Fitting a nanobody to streptococcal PcsB

An isoleucine in a loop marks the site where this nanobody is modelled on its target, the Streptococcus peptidoglycan hydrolase PcsB, also called GbpB/SagA. All structures and binding effects here are computed, and would need confirming by experiment.

The target sequence: MLLNFKLFSQKDTPWAGDWWGDAASWGANAARDGFRTGTTPEVGAIISWNDGALGHVAYVTAVNEEGQIQVLEANYRGQQWVDNFRDWFNPMDTIGEITYIYNN

The starting nanobody: EVQLVESGGGLVQTGDSLRLSCAASGSTVSLNTVAWFRQAPGKQRELVARVLSDGTINYADFAKVRFTISRDTAKQTVYLQMSSLRPEDTAVYYCAVSEDGVTYWGQGTQVTVSS

Structure prediction before any mutation:
Amino acid sequence: MLLNFKLFSQKDTPWAGDWWGDAASWGANAARDGFRTGTTPEVGAIISWNDGALGHVAYVTAVNEEGQIQVLEANYRGQQWVDNFRDWFNPMDTIGEITYIYNN
Amino acid sequence: EVQLVESGGGLVQTGDSLRLSCAASGSTVSLNTVAWFRQAPGKQRELVARVLSDGTINYADFAKVRFTISRDTAKQTVYLQMSSLRPEDTAVYYCAVSEDGVTYWGQGTQVTVSS
Repeated sequence: MLLNFKLFSQKDTPWAGDWWGDAASWGANAARDGFRTGTTPEVGAIISWNDGALGHVAYVTAVNEEGQIQVLEANYRGQQWVDNFRDWFNPMDTIGEITYIYNN
Repeated sequence: EVQLVESGGGLVQTGDSLRLSCAASGSTVSLNTVAWFRQAPGKQRELVARVLSDGTINYADFAKVRFTISRDTAKQTVYLQMSSLRPEDTAVYYCAVSEDGVTYWGQGTQVTVSS
């Protein structure tokens, strides 16, 4: 699971830490390392959801004015490769919490 | 596809207790991020209680003392134990589960608390 995203992260997000842990913890760990974090979607950011068993992360490739995003992600519903599985979707559809990690 | 079905609602009197159940079926989903919401007539849906992936539990102020959220992953079931019920607790209660930035909702169970 994390291996596929690490391969994706090295390509598009070489700045992301290898030791940021479970996907749900990436926001807090990135902020501790001095990265900007927030709740506003931005192309080139990593989004982290604090939901499911270990959380979920994705790389934001597009944002529109309706608050939808497109992402590259792995492990979406068991898919073990990186792709744009969802096209445009609402990232706020979670009980959990969302954090964006910006490339400094 | 994940389906959530609530049960255990009904008509009760002020001061009664009631246990709501939410059974997950249709496909495997983790019950690590779950919640109960409620919606009274003419009001917006509001959080009652949630469990986050790290085990943190949050309760709305009205629920902190009287309600307990729990789950049984072996049975794929989420519970809401409600005690000391009041007429203002009258609402449709919904369970919800989130995974990978997607939330699944049940259809709700009615709880009516009479004076």

Numbering runs sequentially along each chain, without an antibody scheme. The target's isoleucine, Ile95, starts out surrounded by the binder's Thr33 and Ala35 in CDR1, Arg50 in CDR2, and Ala96, Ser98 and Thr103 in CDR3. Each mutant is compared with the parent sequence, meaning the best design so far.

How do T33S, S98R and E99Q affect the bound state? It is predicted to be greatly destabilised, with no reliable pose. In the parent, Thr33 and Ser98 lie against the target's Asp51 and Ile95, and Glu99 against its Gly52. A long arginine may not fit where serine sits, though the replacements are not tested separately.

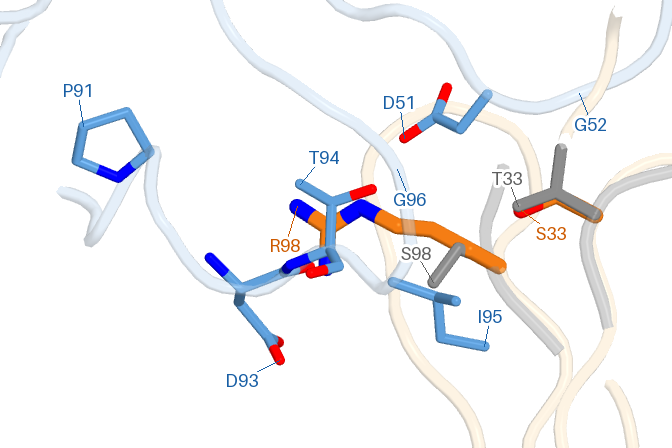
S98R and T33S on the parent's pose near target Asp51 and Ile95, with old side chains gray, new ones orange and target residues blue. In every panel, a dashed line is a polar contact in that particular model; the text follows the consensus of the predictions, so the two can differ.

Do A35I and V102W strengthen binding? No, predicted binding gets far weaker, and the binder cannot be placed with confidence. Its Ala35 touches the target's Ile95, while Val102 makes a backbone hydrogen bond with target Asp93. Both replacements add bulk, which may crowd a close fit.

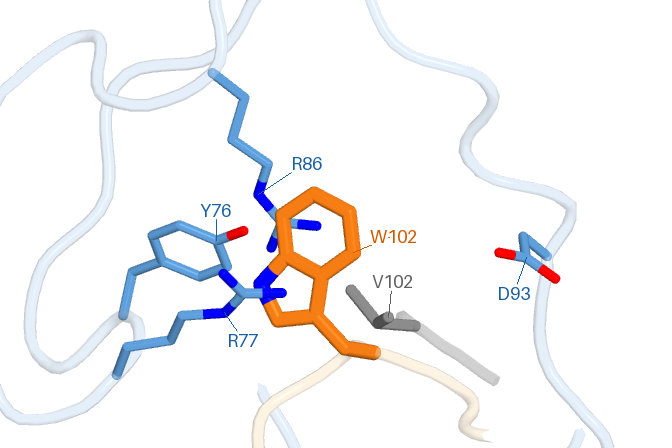
V102W on the parent's pose, near target Tyr76, Arg86 and Asp93.

Are S30N and G101H harmful or helpful? Helpful, the prediction says, and both are carried forward. Gly101 bonds to the target's Asp51 through its backbone, whereas His101 uses its side chain and also rests on target His56 and Asn75. A polar ring plausibly suits this polar patch. Asn30 in CDR1 makes no lasting contact. The pose also shifts, bringing the binder's Phe37 onto target Ile95 and loosening the hold of its Thr33.

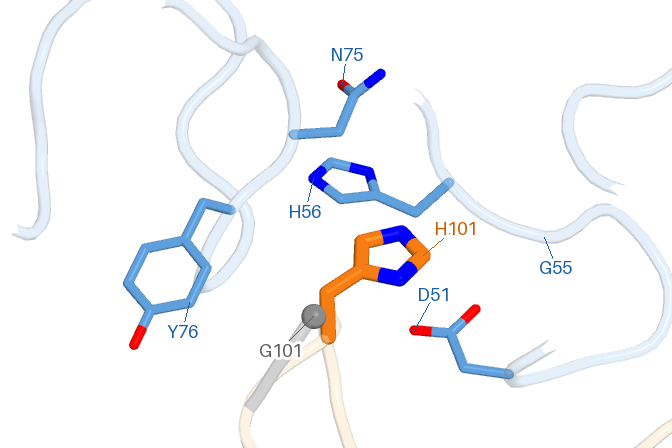
G101H near target Asp51, His56 and Asn75, with the old binder laid onto the new pose.

Would the T33Y, S98M, T103N mutant outcompete the parent sequence? No, it is expected to lose badly, and has no dependable pose. The parent's Thr33 grazes target Asp51 and Ile95, its Ser98 meets that isoleucine, and its Thr103 bonds to the backbone of target Asp93. Tyrosine and methionine may be too large for this space.

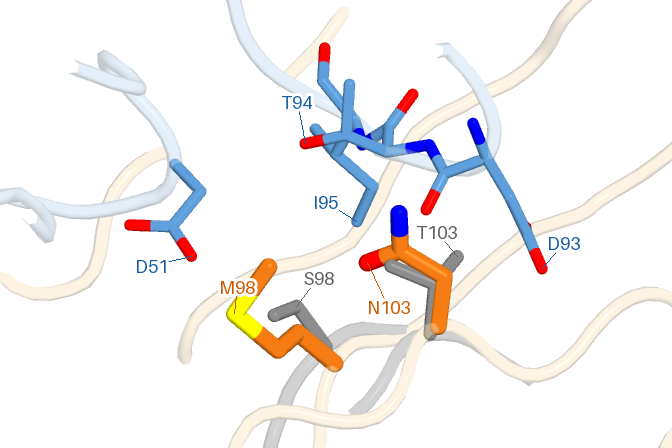
T103N and S98M on the parent's pose, near target Asp93, Thr94 and Ile95.

Do V34S and T103D make the association less stable? No, the modelled association becomes more stable, and both join the parent sequence. Asp103 trades threonine's bond to the target's Asp93 backbone for one to its Ile95 backbone, and lies against its Thr94 and Ile95. Binder position 34 hardly reaches the target before or after, yet nearby Leu31 gains a backbone bond with target Ala53, and Thr33 bonds to the backbone of target Asn50 and Asp51. Serine may help CDR1 settle.

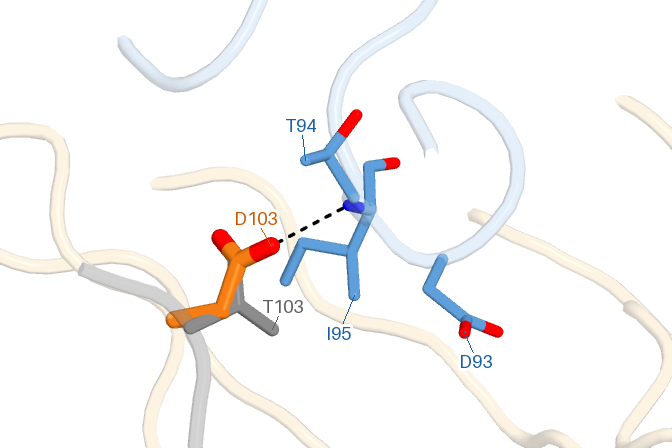
T103D beside target Asp93, Thr94 and Ile95.

Would I regret ordering S53Y with D100Y? Probably, since predicted binding gets worse. Tyr53 in CDR2 touches the target's Gly52 and Ala53 but loses serine's hydrogen bond to the latter. Tyr100 only brushes target Arg77, with which aspartate shared a backbone bond. The rings seem a poor exchange for those bonds.

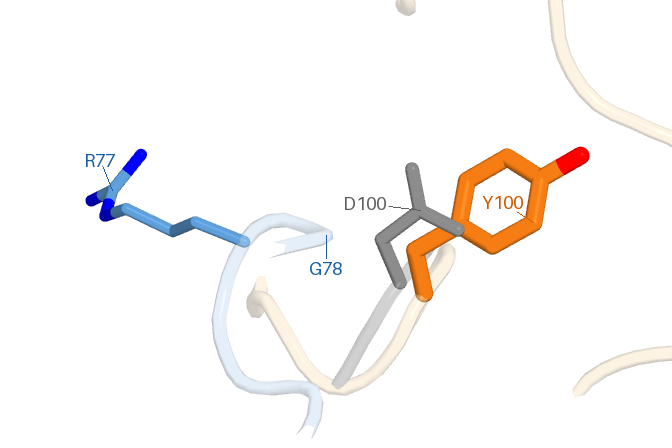
D100Y beside target Arg77 and Gly78.

What do T33P, H101Y and D103T do to the bound state? It is strongly destabilised in the model. Proline has neither a hydroxyl nor a backbone NH, and Thr33's bonds to target Asn50 and Asp51 disappear. Tyr101 still lies on target His56 and Asn75, but bonds to the target's Gly55 backbone instead of Asp51. Thr103 loses the bond to target Ile95. Any of these losses could contribute.

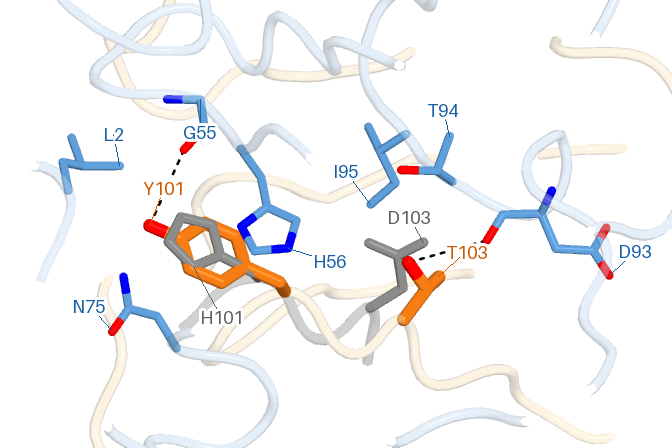
H101Y and D103T near target Gly55, His56, Asn75 and Thr94.

Do L52F, D100E and V102A strengthen binding? Yes, predicted binding strengthens, and all three are kept. Phe52 in CDR2 covers the target's Asn50 and Glu97 as leucine does, and Ala102 keeps valine's contact with target Tyr76 and Arg77. Glu100 retains the backbone bond with that arginine and now also leans against it, while the binder's Ser53 gains packing with target Ala53. A longer acid may suit the positive arginine, but the credit cannot be divided.

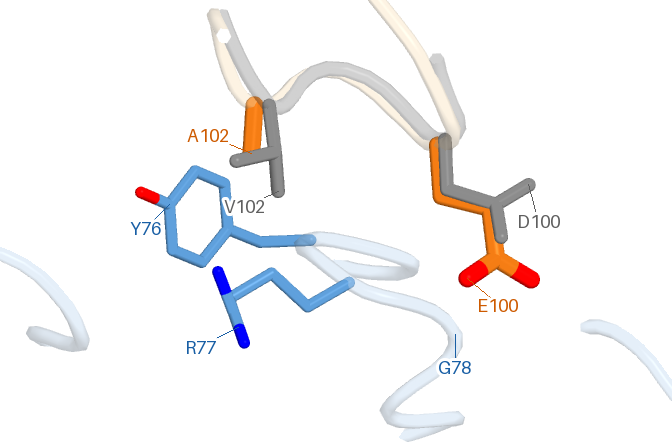
D100E and V102A beside target Tyr76 and Arg77.

Is R50H with D103T harmful or helpful? Very harmful, by the prediction, and no trustworthy pose emerges. The parent's Arg50 and Asp103 both bond to the backbone of target Ile95, and Arg50 also lies along target Glu97. Changing both may loosen the grip on this loop.

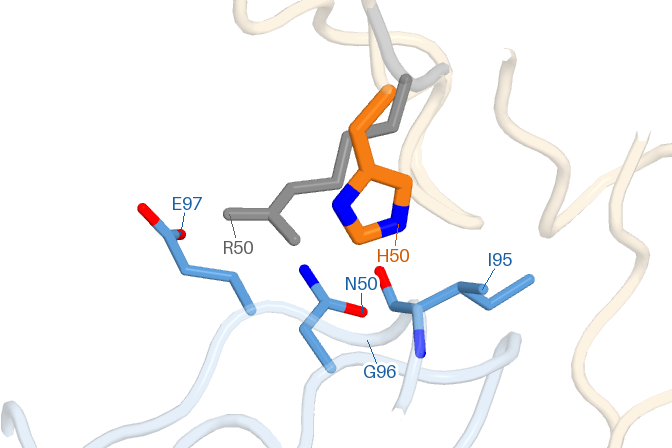
R50H on the parent's pose, near target Ile95 and Glu97.

Would the L31Q, N58W, H101R mutant outcompete the parent sequence? No, it is predicted to lose by a wide margin, with its placement uncertain. In the parent, Leu31 bonds to target Ala53 through the backbone, and Asn58 in CDR2 scarcely meets target Glu97. Arginine might seem a natural partner for the target's Asp51, but may not fit where the compact ring of His101 does.

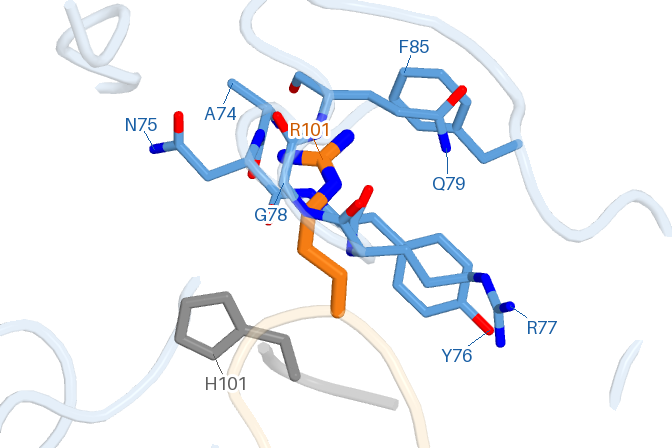
H101R on the parent's pose, near target Asn75, Tyr76 and Arg77.

Do E100D and D103T make the association less stable? Yes, the computed association becomes less stable. Asp100 keeps the contacts with target Arg77, and Thr103 keeps those with target Thr94 and Ile95, so the contacts do not explain the decline.

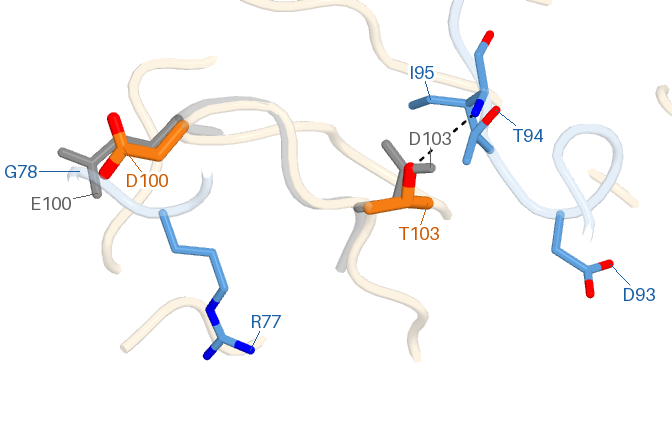
E100D and D103T near target Arg77, Thr94 and Ile95.

Is R50H with E100D an order I would regret? Probably, as binding is expected to worsen. His50 keeps the bond to the target's Ile95 backbone but no longer reaches its Glu97, while Asp100 holds the same contacts as glutamate. Arginine's length and positive charge plausibly suit that acidic target residue better.

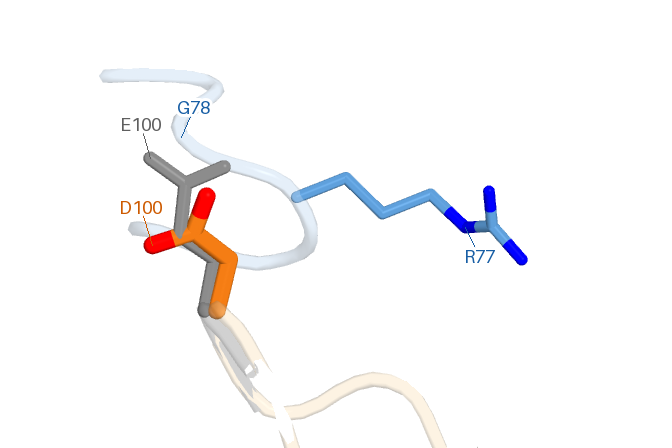
E100D beside target Arg77 and Gly78.

How would you characterise the impact of L31V, E100A and D103N? The predicted bound state is severely destabilised, leaving no clear pose. The parent's Leu31 and Glu100 make backbone bonds with target Ala53 and Arg77 respectively, and its Asp103 bonds to target Ile95. Alanine offers the arginine less surface and no charge, and asparagine turns an acceptor oxygen into a donor group. Either could matter, as could the valine.

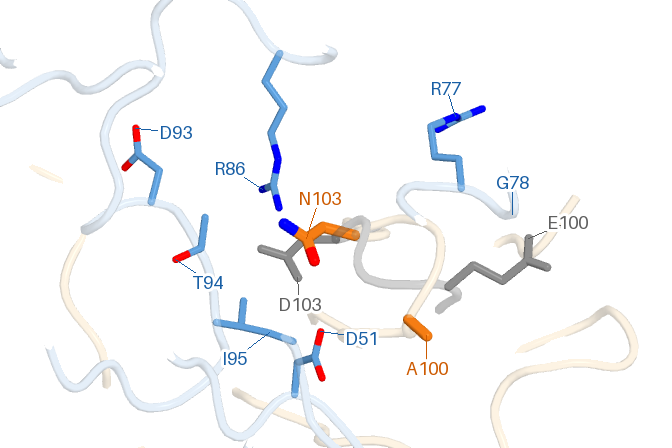
D103N and E100A on the parent's pose, near target Arg77, Thr94 and Ile95.

Do S34V and F52L strengthen binding? No, modelled binding gets much weaker. Leu52 touches target Asp51 in place of Asn50. Val34 only skims target Ile95, as serine does, but the binder's Leu31 and Thr33 lose their bonds to the target backbone. An earlier parent has those bonds with Leu52 present, which suggests that Ser34 supports them indirectly.

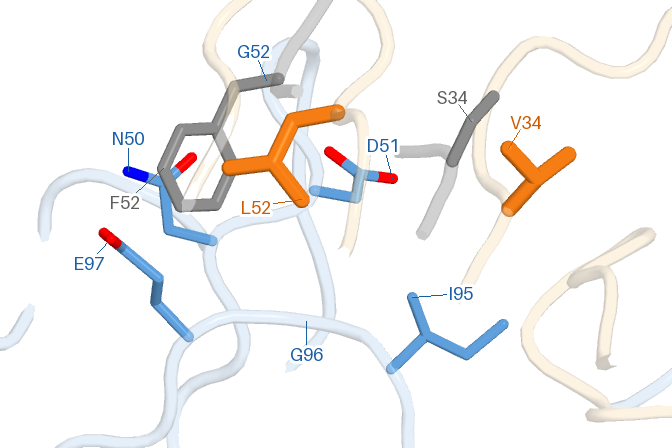
F52L and S34V near target Asn50, Asp51, Ile95 and Glu97.

Are T33P and F52L harmful or helpful? Markedly harmful, the prediction suggests. Pro33 keeps threonine's packing against target Asp51 and Ile95 but not its hydrogen bonds, and Leu52 again moves from target Asn50 to Asp51. The binder's Leu31, Arg50 and Ser53 lose bonds too. Packing alone appears insufficient here.

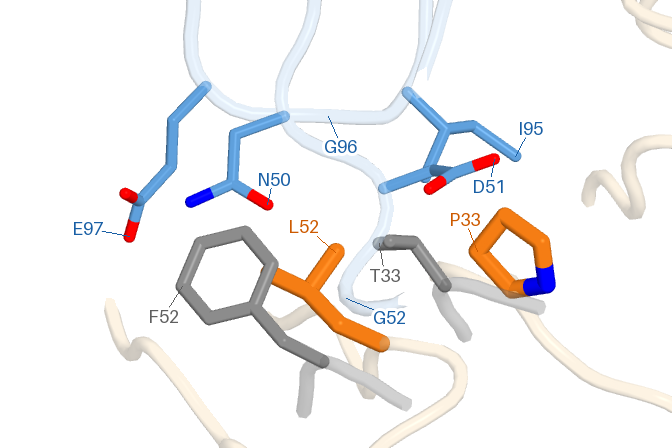
T33P and F52L near target Asn50, Asp51 and Ile95.

Would the S34L, R50Y, V97I mutant outcompete the parent sequence? No, it is expected to fall far behind, without a convincing pose. The parent's Ser34 and its CDR3 residue Val97 have little contact with target Ile95, so larger side chains may disturb the binder's own packing. Tyrosine also removes Arg50's positive charge beside target Glu97.

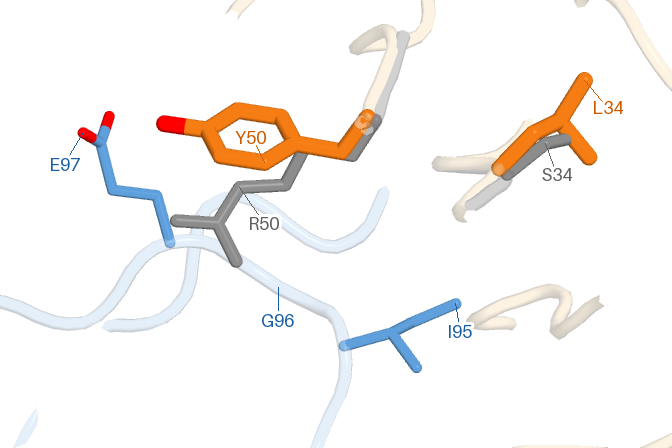
R50Y and S34L on the parent's pose, near target Ile95 and Glu97.

Do N32E and F52Y make the association less stable? Yes, it is predicted to be less stable. Glu32 in CDR1 loses asparagine's faint contact with target Asp51 and Gly52, and Tyr52 keeps target Asn50 but leaves Glu97. The binder's Leu31 loses its backbone bond and the bonds of its Thr33 rearrange, perhaps because the new acid is unwelcome near target Asp51.

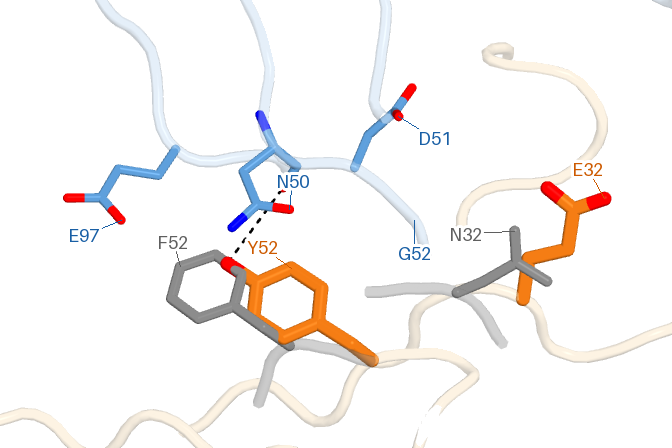
F52Y and N32E near target Asn50, Asp51 and Glu97.

Would I regret ordering S34T, R50K and E100T together? Probably, for computed binding gets far worse and the pose is unresolved. Lysine keeps Arg50's charge but lacks its flat, branched tip for the target's Ile95 backbone and Glu97. Threonine lacks Glu100's reach and charge at target Arg77, and at the barely contacting binder position 34 it branches like valine. Which matters most is unclear.

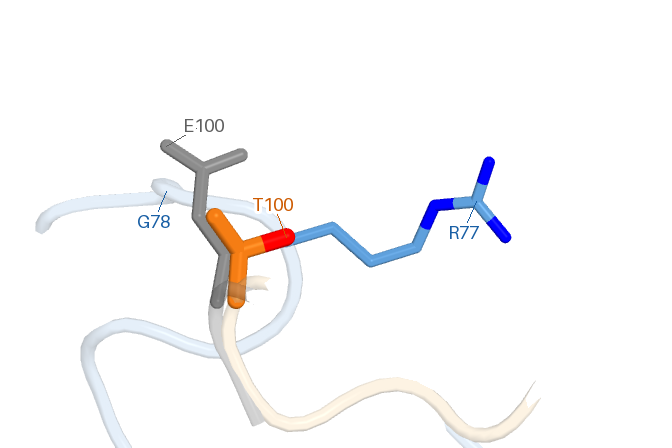
E100T beside target Arg77 and Gly78.

The best design carries S30N, V34S, L52F, D100E, G101H, V102A and T103D. It is predicted to bind far better than the starting nanobody, through a confidently modelled interface.

Its sequence: EVQLVESGGGLVQTGDSLRLSCAASGSTVNLNTSAWFRQAPGKQRELVARVFSDGTINYADFAKVRFTISRDTAKQTVYLQMSSLRPEDTAVYYCAVSEEHADYWGQGTQVTVSS

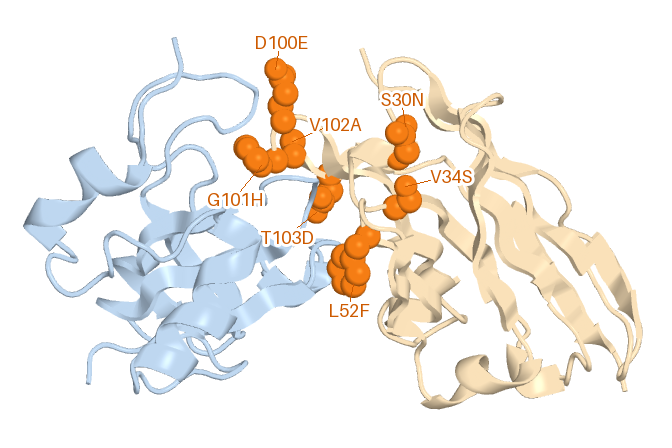
The final complex, with the target pale blue, the binder pale orange and side chains that differ from the start as orange spheres.

The predictions favor a close-fitting cradle for the target's Ile95, built from the binder's small Thr33, Ala35, Ala96 and Ser98 and its framework aromatics Phe37 and Trp105. The binder's Arg50 and Asp103 bond to that isoleucine's backbone, and its Arg45 forms a salt bridge with target Asp93.

Along the target's Asn50 to Ala53, they favor hydrogen bonds to the backbone, supplied by the binder's Leu31 main chain and its small hydroxyl residues Thr33 and Ser53, with serine at 34 and phenylalanine at 52. In CDR3 they favor histidine at 101 for target Asp51, His56 and Asn75, and glutamate at 100 for target Arg77, with alanine sufficient at 102.

Because the replacements come in groups, each preference is an inference. The mutants predicted to fare worse suggest avoiding added bulk around target Ile95 and, in the binder, proline at 33, anything larger than serine at 34, and the loss of Arg50, His101 or the acids at 100 and 103.